The target is an SCP domain-containing protein from the hookworm Necator americanus: MTILKEIFKVVFAVSLSGSLQEELPMCNDEKYGLNDNTRDQLYNGIKPLMKSGQLAYKCELEVASGMILEDPNKDFQFTEATKTYPLIFEVEAKDGDTPSSVNKAALKFWEKYIPHLGTSRKAVGCGYLLQWGYHKFICLFDDKE

The starting design is a 71-residue minibinder: MSDLSEALIILLYRDEDDGETIIFPERLSVPEDIDEDDVADIVDEALRRLRKDRKVTMWGLQVRFRRRGRR

A model of the two together, with the target as the first chain:
Amino acid sequence: MTILKEIFKVVFAVSLSGSLQEELPMCNDEKYGLNDNTRDQLYNGIKPLMKSGQLAYKCELEVASGMILEDPNKDFQFTEATKTYPLIFEVEAKDGDTPSSVNKAALKFWEKYIPHLGTSRKAVGCGYLLQWGYHKFICLFDDKE
Amino acid sequence: MSDLSEALIILLYRDEDDGETIIFPERLSVPEDIDEDDVADIVDEALRRLRKDRKVTMWGLQVRFRRRGRR
Repeated sequence: MTILKEIFKVVFAVSLSGSLQEELPMCNDEKYGLNDNTRDQLYNGIKPLMKSGQLAYKCELEVASGMILEDPNKDFQFTEATKTYPLIFEVEAKDGDTPSSVNKAALKFWEKYIPHLGTSRKAVGCGYLLQWGYHKFICLFDDKE
Repeated sequence: MSDLSEALIILLYRDEDDGETIIFPERLSVPEDIDEDDVADIVDEALRRLRKDRKVTMWGLQVRFRRRGRR
């Protein structure tokens, strides 16, 4: 009994480690989905900056974000009609960029503006696109959880 | 002043009195050593100017940087 419990404990702990990816319940495998590491890095960087202290991540905002970035002539009347609040950061790509370094650049730039979103923003979804030599980021914020 | 870098800044404001959305595109030729913090200062100054005469809420922000060279 005791030896079997110890073996089960070790196997169970290893399995738990390997399934930490399931803590991202917003699985987005559509055309506009973010890489999981990018979603995690952006979300965990944004959430502490929110005045509300609560921030949900929504896959539908992620899809909408990707659709906006794909359009080179971003239609801001579209975001007005959907009542979402866009923060967009685009930077020309250079040698030495890594996914993590460009994600951090977007977060660094946004950190001054996220507190100005107030306490009404309850949900976020983000998009990323490398297009025409630019790293393009967007996060859409919505008042509804 | 260099013309090697460009920042495109688009500020989206809502006028609180009539509810209209104001789109304020600002294209700047920026010095080659300008960075993200300098652009943030430009945005803050623009917001301050608009608020002298209006009740506006910043609603959205797009900034695009063109960086010098391939680094």

Every structure and binding effect described here is predicted by computation, not measured.

The binder's third strand pairs with the target strand running from Pro86 to Glu92, through backbone hydrogen bonds from binder Leu61, Val63 and Phe65. Its first helix lies against target Phe109 and Tyr113, while its first two strands reach target Phe76 and Glu80. All mutations are in the binder, and each variant is built on and compared with the current lead, initially this design.

Problem: Ala40, in the first helix, touches target Tyr113 and shares a backbone hydrogen bond with it. What does Ala40 to His do?

Solution: Predicted binding is much stronger, and this variant becomes the current lead. His40 hydrogen-bonds to target Tyr113 and also reaches Phe109 and Lys112. Its ring probably fills space that alanine leaves empty, offering both a flat face and polar atoms.

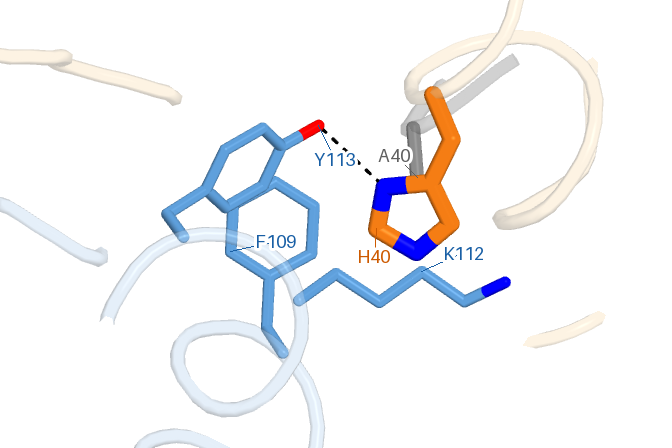
Ala40 to His, with the old side chain gray, the new one orange, and target Phe109, Lys112 and Tyr113 blue. Dashes in these pictures mark polar contacts in a single prediction; only those that persist from model to model count as bonds in the text.

Problem: Leu61, in the pairing strand, rests against target Phe109 and Tyr113. How does Leu61 to Ile fare?

Solution: The calculation strongly disfavors it. Ile61 keeps the backbone bonds and target Tyr113 but loses Phe109. So small a change in contacts does not readily explain the drop.

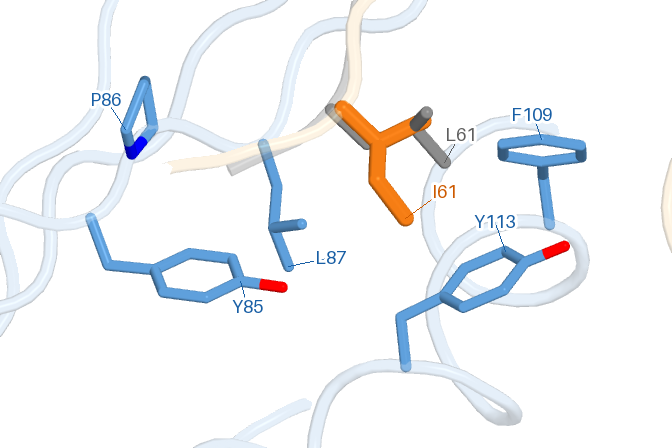
Leu61 to Ile near target Leu87, Phe109 and Tyr113.

Problem: Gly60 grazes target Tyr85 and Pro86, and Val63 meets target Phe89 and Phe109. What follows from Gly60 to Leu with Val63 to Leu?

Solution: The pair is predicted to impair binding severely, and the binder has no reliable placement. Either larger side chain might crowd the paired strands.

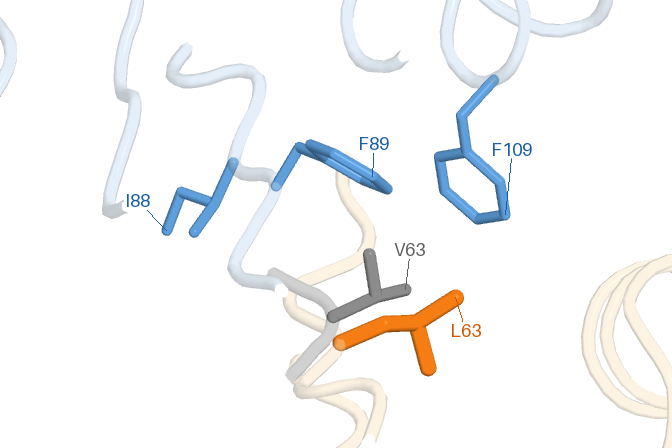
Val63 to Leu near target Ile88, Phe89 and Phe109.

Problem: Thr21, in the second strand, contacts target Lys83, and Val63 faces target Phe89 and Phe109. What about Thr21 to Gln with Val63 to Tyr?

Solution: By the model, this variant is far less likely to bind. Its position on the target is uncertain. Tyrosine may be too bulky for valine's place, though Gln21 could contribute.

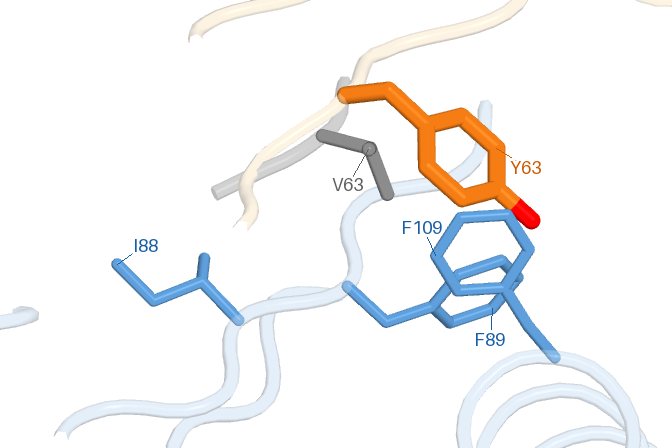
Val63 to Tyr beside target Phe89 and Phe109.

Problem: His40 touches target Phe109, Lys112 and Tyr113, while Arg68, in a loop, brushes target Lys94. What is the effect of His40 to Thr with Arg68 to Val?

Solution: Predicted binding is much weaker. Thr40 still hydrogen-bonds to target Tyr113 but misses Phe109, and Val68 makes no lasting contact. The ring's reach may matter beyond its hydrogen bond, but the two mutations cannot be separated.

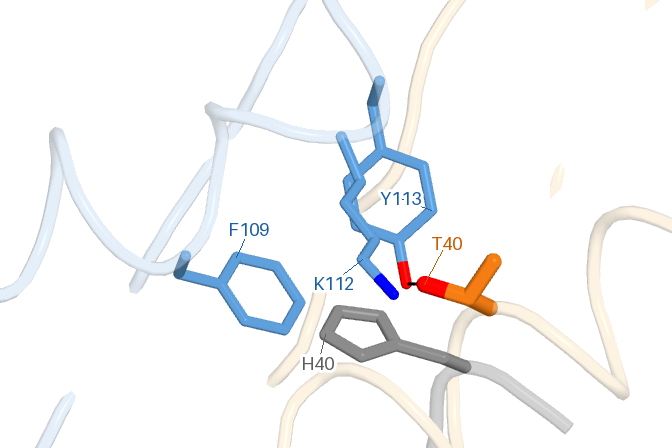
His40 to Thr near target Phe109, Lys112 and Tyr113.

Problem: In the pairing strand, Arg64 forms a salt bridge with target Glu90 and touches Tyr134, though it lies near the target's positive Lys74 and Lys136. Phe65 contacts target Phe89 and Phe109. What happens with Arg64 to Glu and Phe65 to Tyr?

Solution: The variant is heavily disfavored by the calculation, which settles on no clear complex. Glutamate could suit the lysines but would repel target Glu90, and tyrosine may bring a hydroxyl into a nonpolar patch.

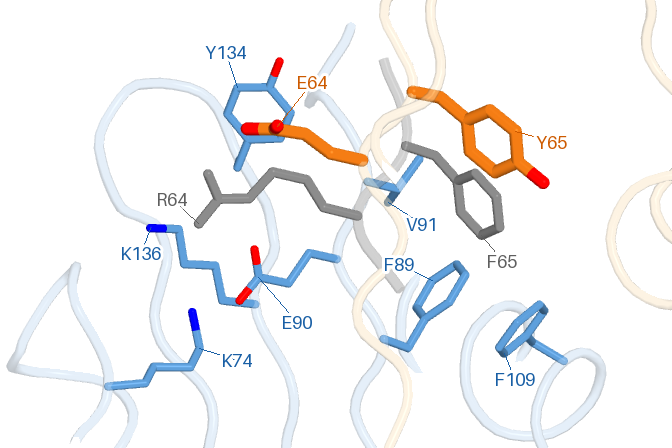
Arg64 to Glu and Phe65 to Tyr near target Phe89, Glu90 and Phe109.

Problem: With Arg64 bridging to target Glu90 and Phe65 against target Phe89 and Phe109, how do Arg64 to Met and Phe65 to Trp compare?

Solution: Predicted binding falls sharply, and no dependable arrangement emerges. Methionine keeps a long side chain but cannot form the salt bridge, and tryptophan may be too large.

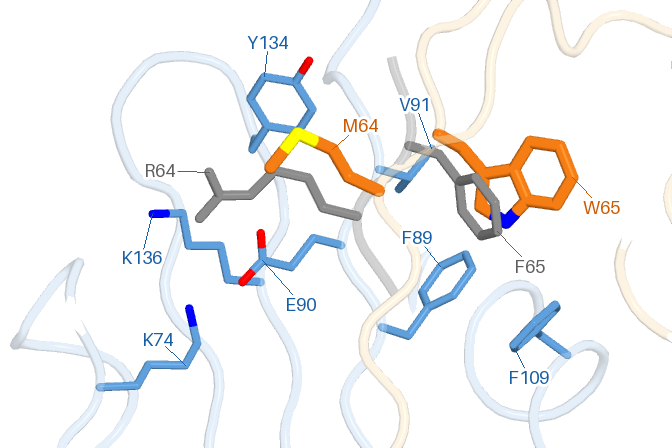
Arg64 to Met and Phe65 to Trp near target Phe89, Glu90 and Phe109.

Problem: Val39, in the first helix, and Phe65 both touch target Phe109. What comes of Val39 to Ser with Phe65 to Val?

Solution: They are predicted to impair binding greatly. Ser39 only skims target Lys112, and Val65 keeps its backbone bonds while touching target Phe89 and Val91. Both lose target Phe109, as does binder His40, suggesting that this ring needs nonpolar cover.

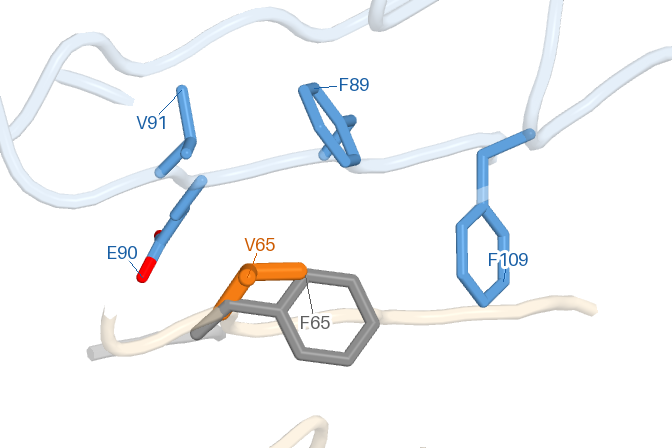
Phe65 to Val near target Phe89, Val91 and Phe109.

Problem: His40 hydrogen-bonds to target Tyr113, and Gly60 lies lightly against target Tyr85 and Pro86. What do His40 to Asn and Gly60 to Ile do?

Solution: Binding becomes far less likely, by the model, and the binder cannot be placed with confidence. Asparagine lacks the ring and isoleucine adds bulk, so either could be responsible.

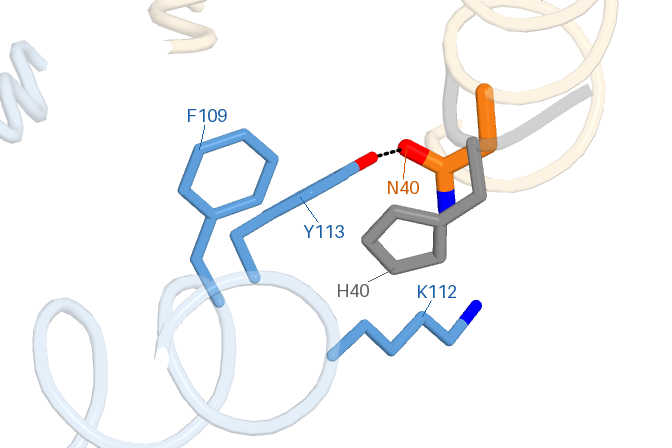
His40 to Asn beside target Phe109, Lys112 and Tyr113.

Problem: Leu12, in the first strand, touches target Phe76 and Pro86, and Phe65 touches target Phe89 and Phe109. How does Leu12 to Ala with Phe65 to Met fare?

Solution: Predicted binding is much weaker. Ala12 loses steady contact, while Met65 keeps the strand pairing and target Phe89 but not Phe109. Thinner nonpolar packing at either site is a plausible cause.

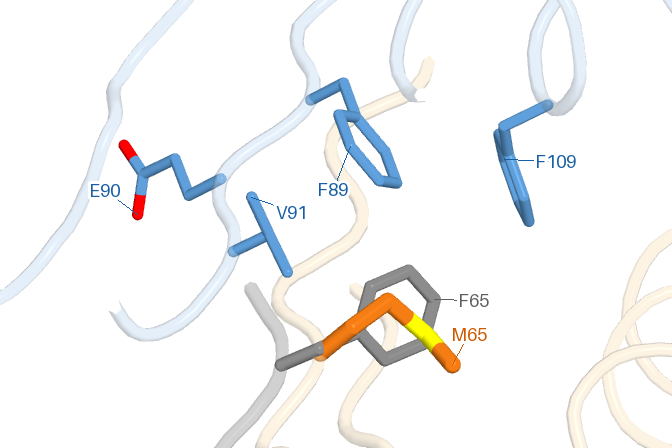
Phe65 to Met near target Phe89, Val91 and Phe109.

Problem: Gly60 makes slight contact with target Tyr85 and Pro86, and Phe65 lies against target Phe89 and Phe109. What about Gly60 to Val with Phe65 to Thr?

Solution: The calculation strongly disfavors the pair and leaves its docking unresolved. Both residues generally suit strands, but valine may crowd glycine's place, and threonine offers little nonpolar surface.

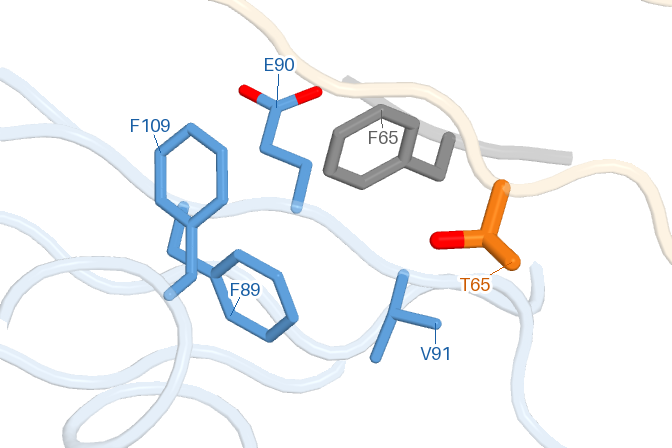
Phe65 to Thr near target Phe89, Val91 and Phe109.

Problem: Arg64 pairs with target Glu90 and leans on target Tyr134. What does Arg64 to Tyr do alone?

Solution: It is predicted to impair binding severely, leaving no trustworthy complex. This variant isolates position 64, and suggests that the salt bridge is worth more than relief from the nearby target lysines.

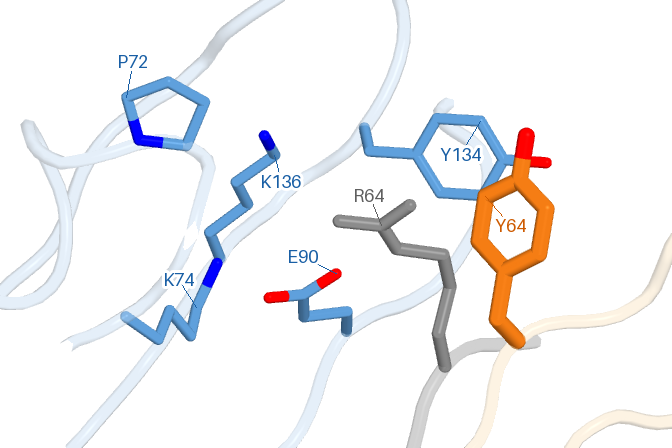
Arg64 to Tyr among target Lys74, Glu90, Tyr134 and Lys136.

Problem: Met1, at the binder's tip, touches target Phe89, and Arg64 bridges to target Glu90. What follows from Met1 to Ala with Arg64 to Ala?

Solution: By the model, the variant is much less likely to bind, and its orientation is uncertain. Losing arginine's charge again fits the result, though shortening Met1 may add to it.

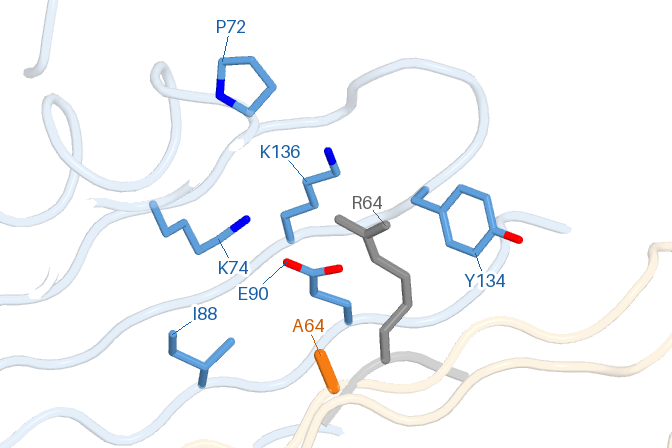
Arg64 to Ala near target Glu90, Tyr134 and Lys136.

Problem: Met1 contacts target Phe89. Arg67, late in the pairing strand, hydrogen-bonds to the backbone of target Glu92 and forms a salt bridge with target Asp97. How do Met1 to Trp and Arg67 to Ile fare?

Solution: Predicted binding drops steeply, with no well-defined fit. An isoleucine side chain can make neither polar interaction, although tryptophan's bulk may also matter.

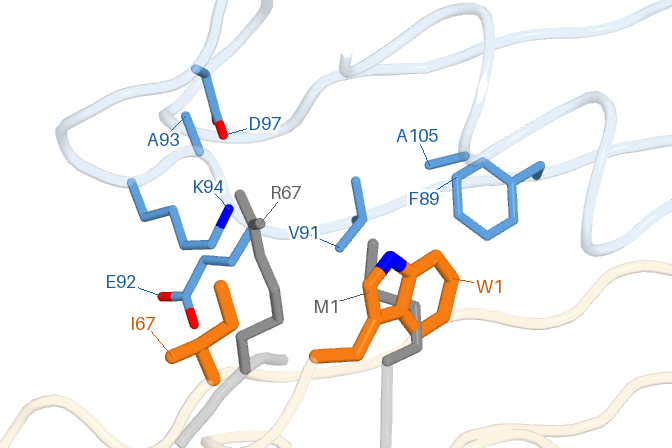
Met1 to Trp and Arg67 to Ile near target Phe89, Glu92 and Asp97.

Problem: Leu61 sits against target Phe109 and Tyr113. What is the effect of Leu61 to Tyr?

Solution: The mutation is heavily disfavored by the calculation, and the binder finds no convincing seat. A large, rigid ring probably does not fit beside the target's own rings.

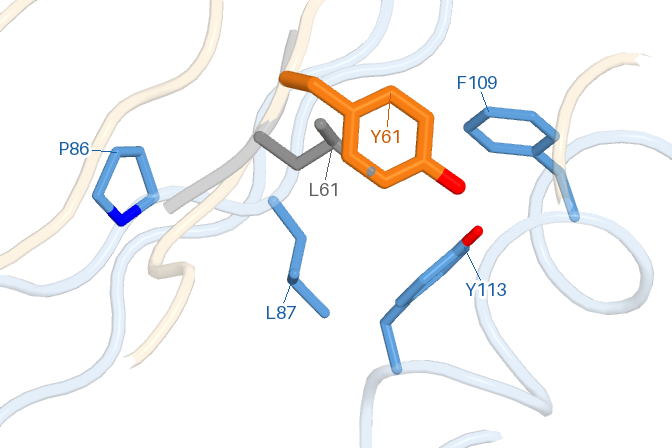
Leu61 to Tyr near target Leu87, Phe109 and Tyr113.

Problem: Met58, also in the pairing strand, and Leu61 both touch target Tyr113. What happens with Met58 to Phe and Leu61 to Ser?

Solution: Predicted binding is far weaker, and the placement is unreliable. Serine would remove nonpolar packing, and phenylalanine may fit less easily than flexible methionine.

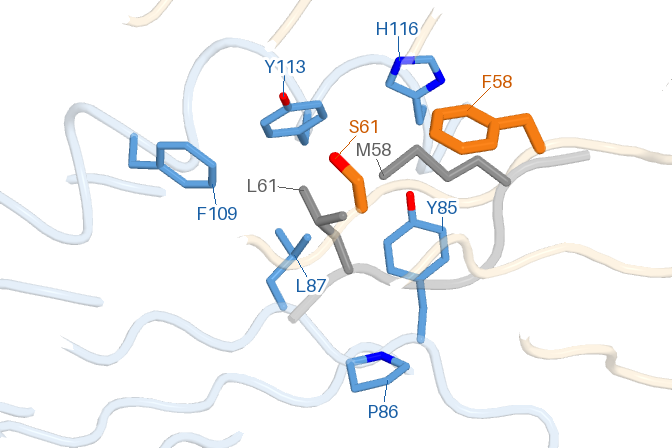
Met58 to Phe and Leu61 to Ser, overlaid on the earlier design's pose, near target Phe109, Tyr113 and His116.

Problem: Leu61 touches target Phe109 and Tyr113, and its neighbor Gln62 touches target Lys74 and Ile88. What does Leu61 to Ile with Gln62 to Lys do?

Solution: The pair is predicted to improve binding, and this variant becomes the current lead. Lys62 forms a salt bridge with target Asp75 and contacts Phe76 and Ile88, while Ile61 here retains both target rings. Since Ile61 alone fares poorly, the gain points to Lys62, probably through its charge pairing. Lys62 is not tested beside leucine.

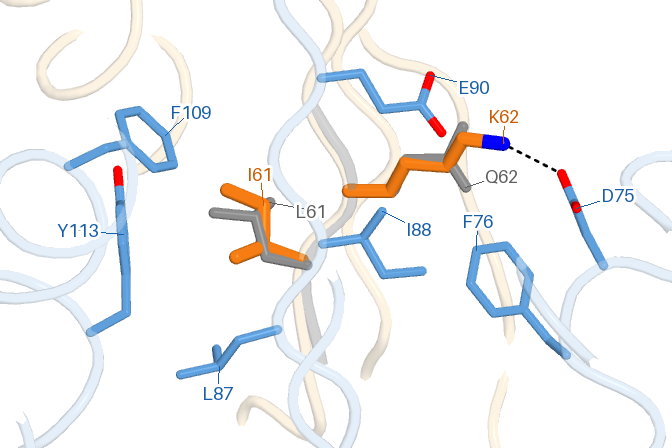
Leu61 to Ile and Gln62 to Lys near target Asp75, Phe76, Phe109 and Tyr113.

Problem: Val63 meets target Phe89 and Phe109, and Arg67 bridges to target Asp97. What comes of Val63 to Arg with Arg67 to His?

Solution: The model makes binding far less likely and gives no secure arrangement. Arg63 would put charge into a nonpolar patch, and the shorter, mostly neutral His67 would probably lose the salt bridge.

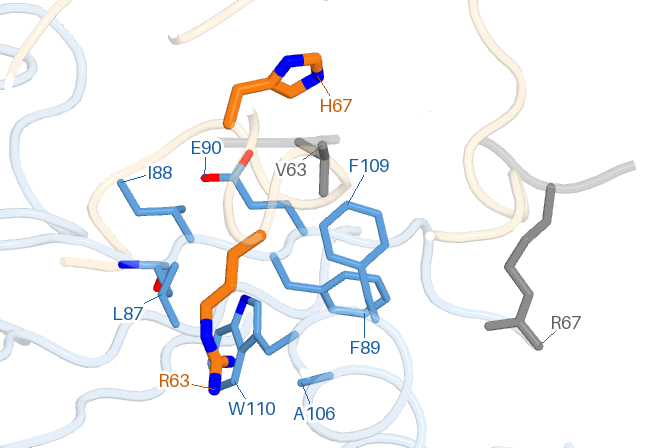
Val63 to Arg and Arg67 to His, overlaid on the earlier design's pose, with target Phe89, Glu90 and Phe109.

Problem: In the first helix, Glu36 forms a salt bridge with target Lys108 and touches Phe109, while Val43 touches target Tyr113. How do Glu36 to Phe and Val43 to Ile fare?

Solution: Predicted binding is stronger, and both mutations enter the current lead. Phe36 gives up the salt bridge but lies against target Phe89, Lys108 and Phe109, and Ile43 stays on target Tyr113. Fuller cover of the aromatic patch is a likely reason, though neither mutation can be credited alone.

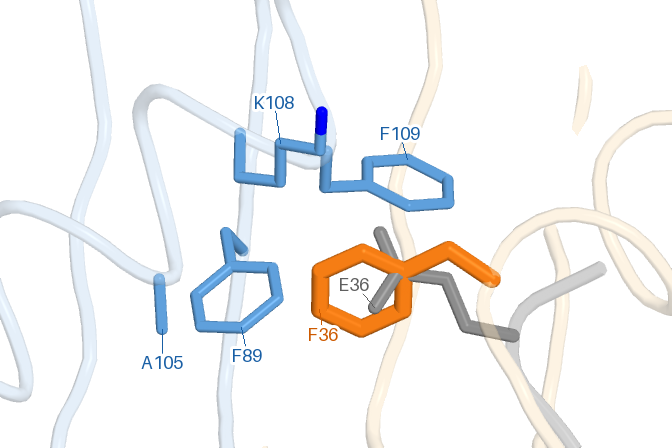
Glu36 to Phe near target Phe89, Lys108 and Phe109.

The best design overall carries Glu36 to Phe, Ala40 to His, Val43 to Ile, Leu61 to Ile and Gln62 to Lys. Its interface is modelled with confidence, and its predicted binding is much stronger than the starting design's.

Its sequence is: MSDLSEALIILLYRDEDDGETIIFPERLSVPEDIDFDDVHDIIDEALRRLRKDRKVTMWGIKVRFRRRGRR

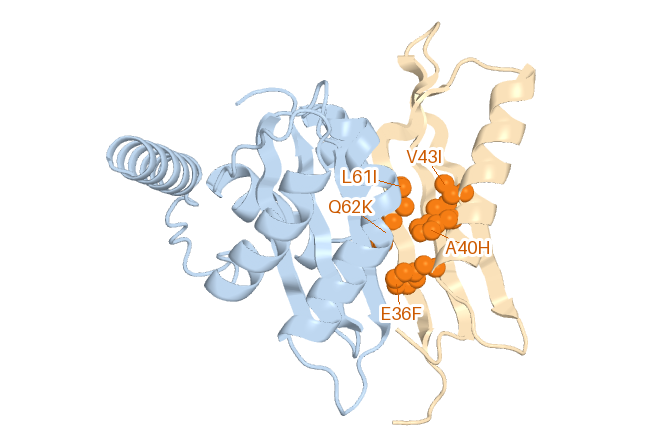
The final complex, with the target pale blue, the binder pale orange, and side chains that differ from the start as orange spheres.

For this target, the predictions favor a binder strand paired with target Pro86 to Glu92, with nonpolar side chains covering target Phe89, Phe109 and Tyr113. In the binder, that means a medium aliphatic residue at 61 (isoleucine is favored only alongside Lys62), valine at 63 and phenylalanine at 65. The helix adds Phe36, Val39 and Ile43, with His40 supplying both a ring and a hydrogen bond. Around this core, the predictions favor long positive side chains at binder positions 62, 64 and 67, meeting target Asp75, Glu90 and Asp97 respectively.

The calculations disfavor tyrosine at binder position 61 or 64. They also disfavor variants that enlarge Gly60 or Val63, replace Phe65, shrink His40 or remove Arg67, though that evidence comes only from paired mutations.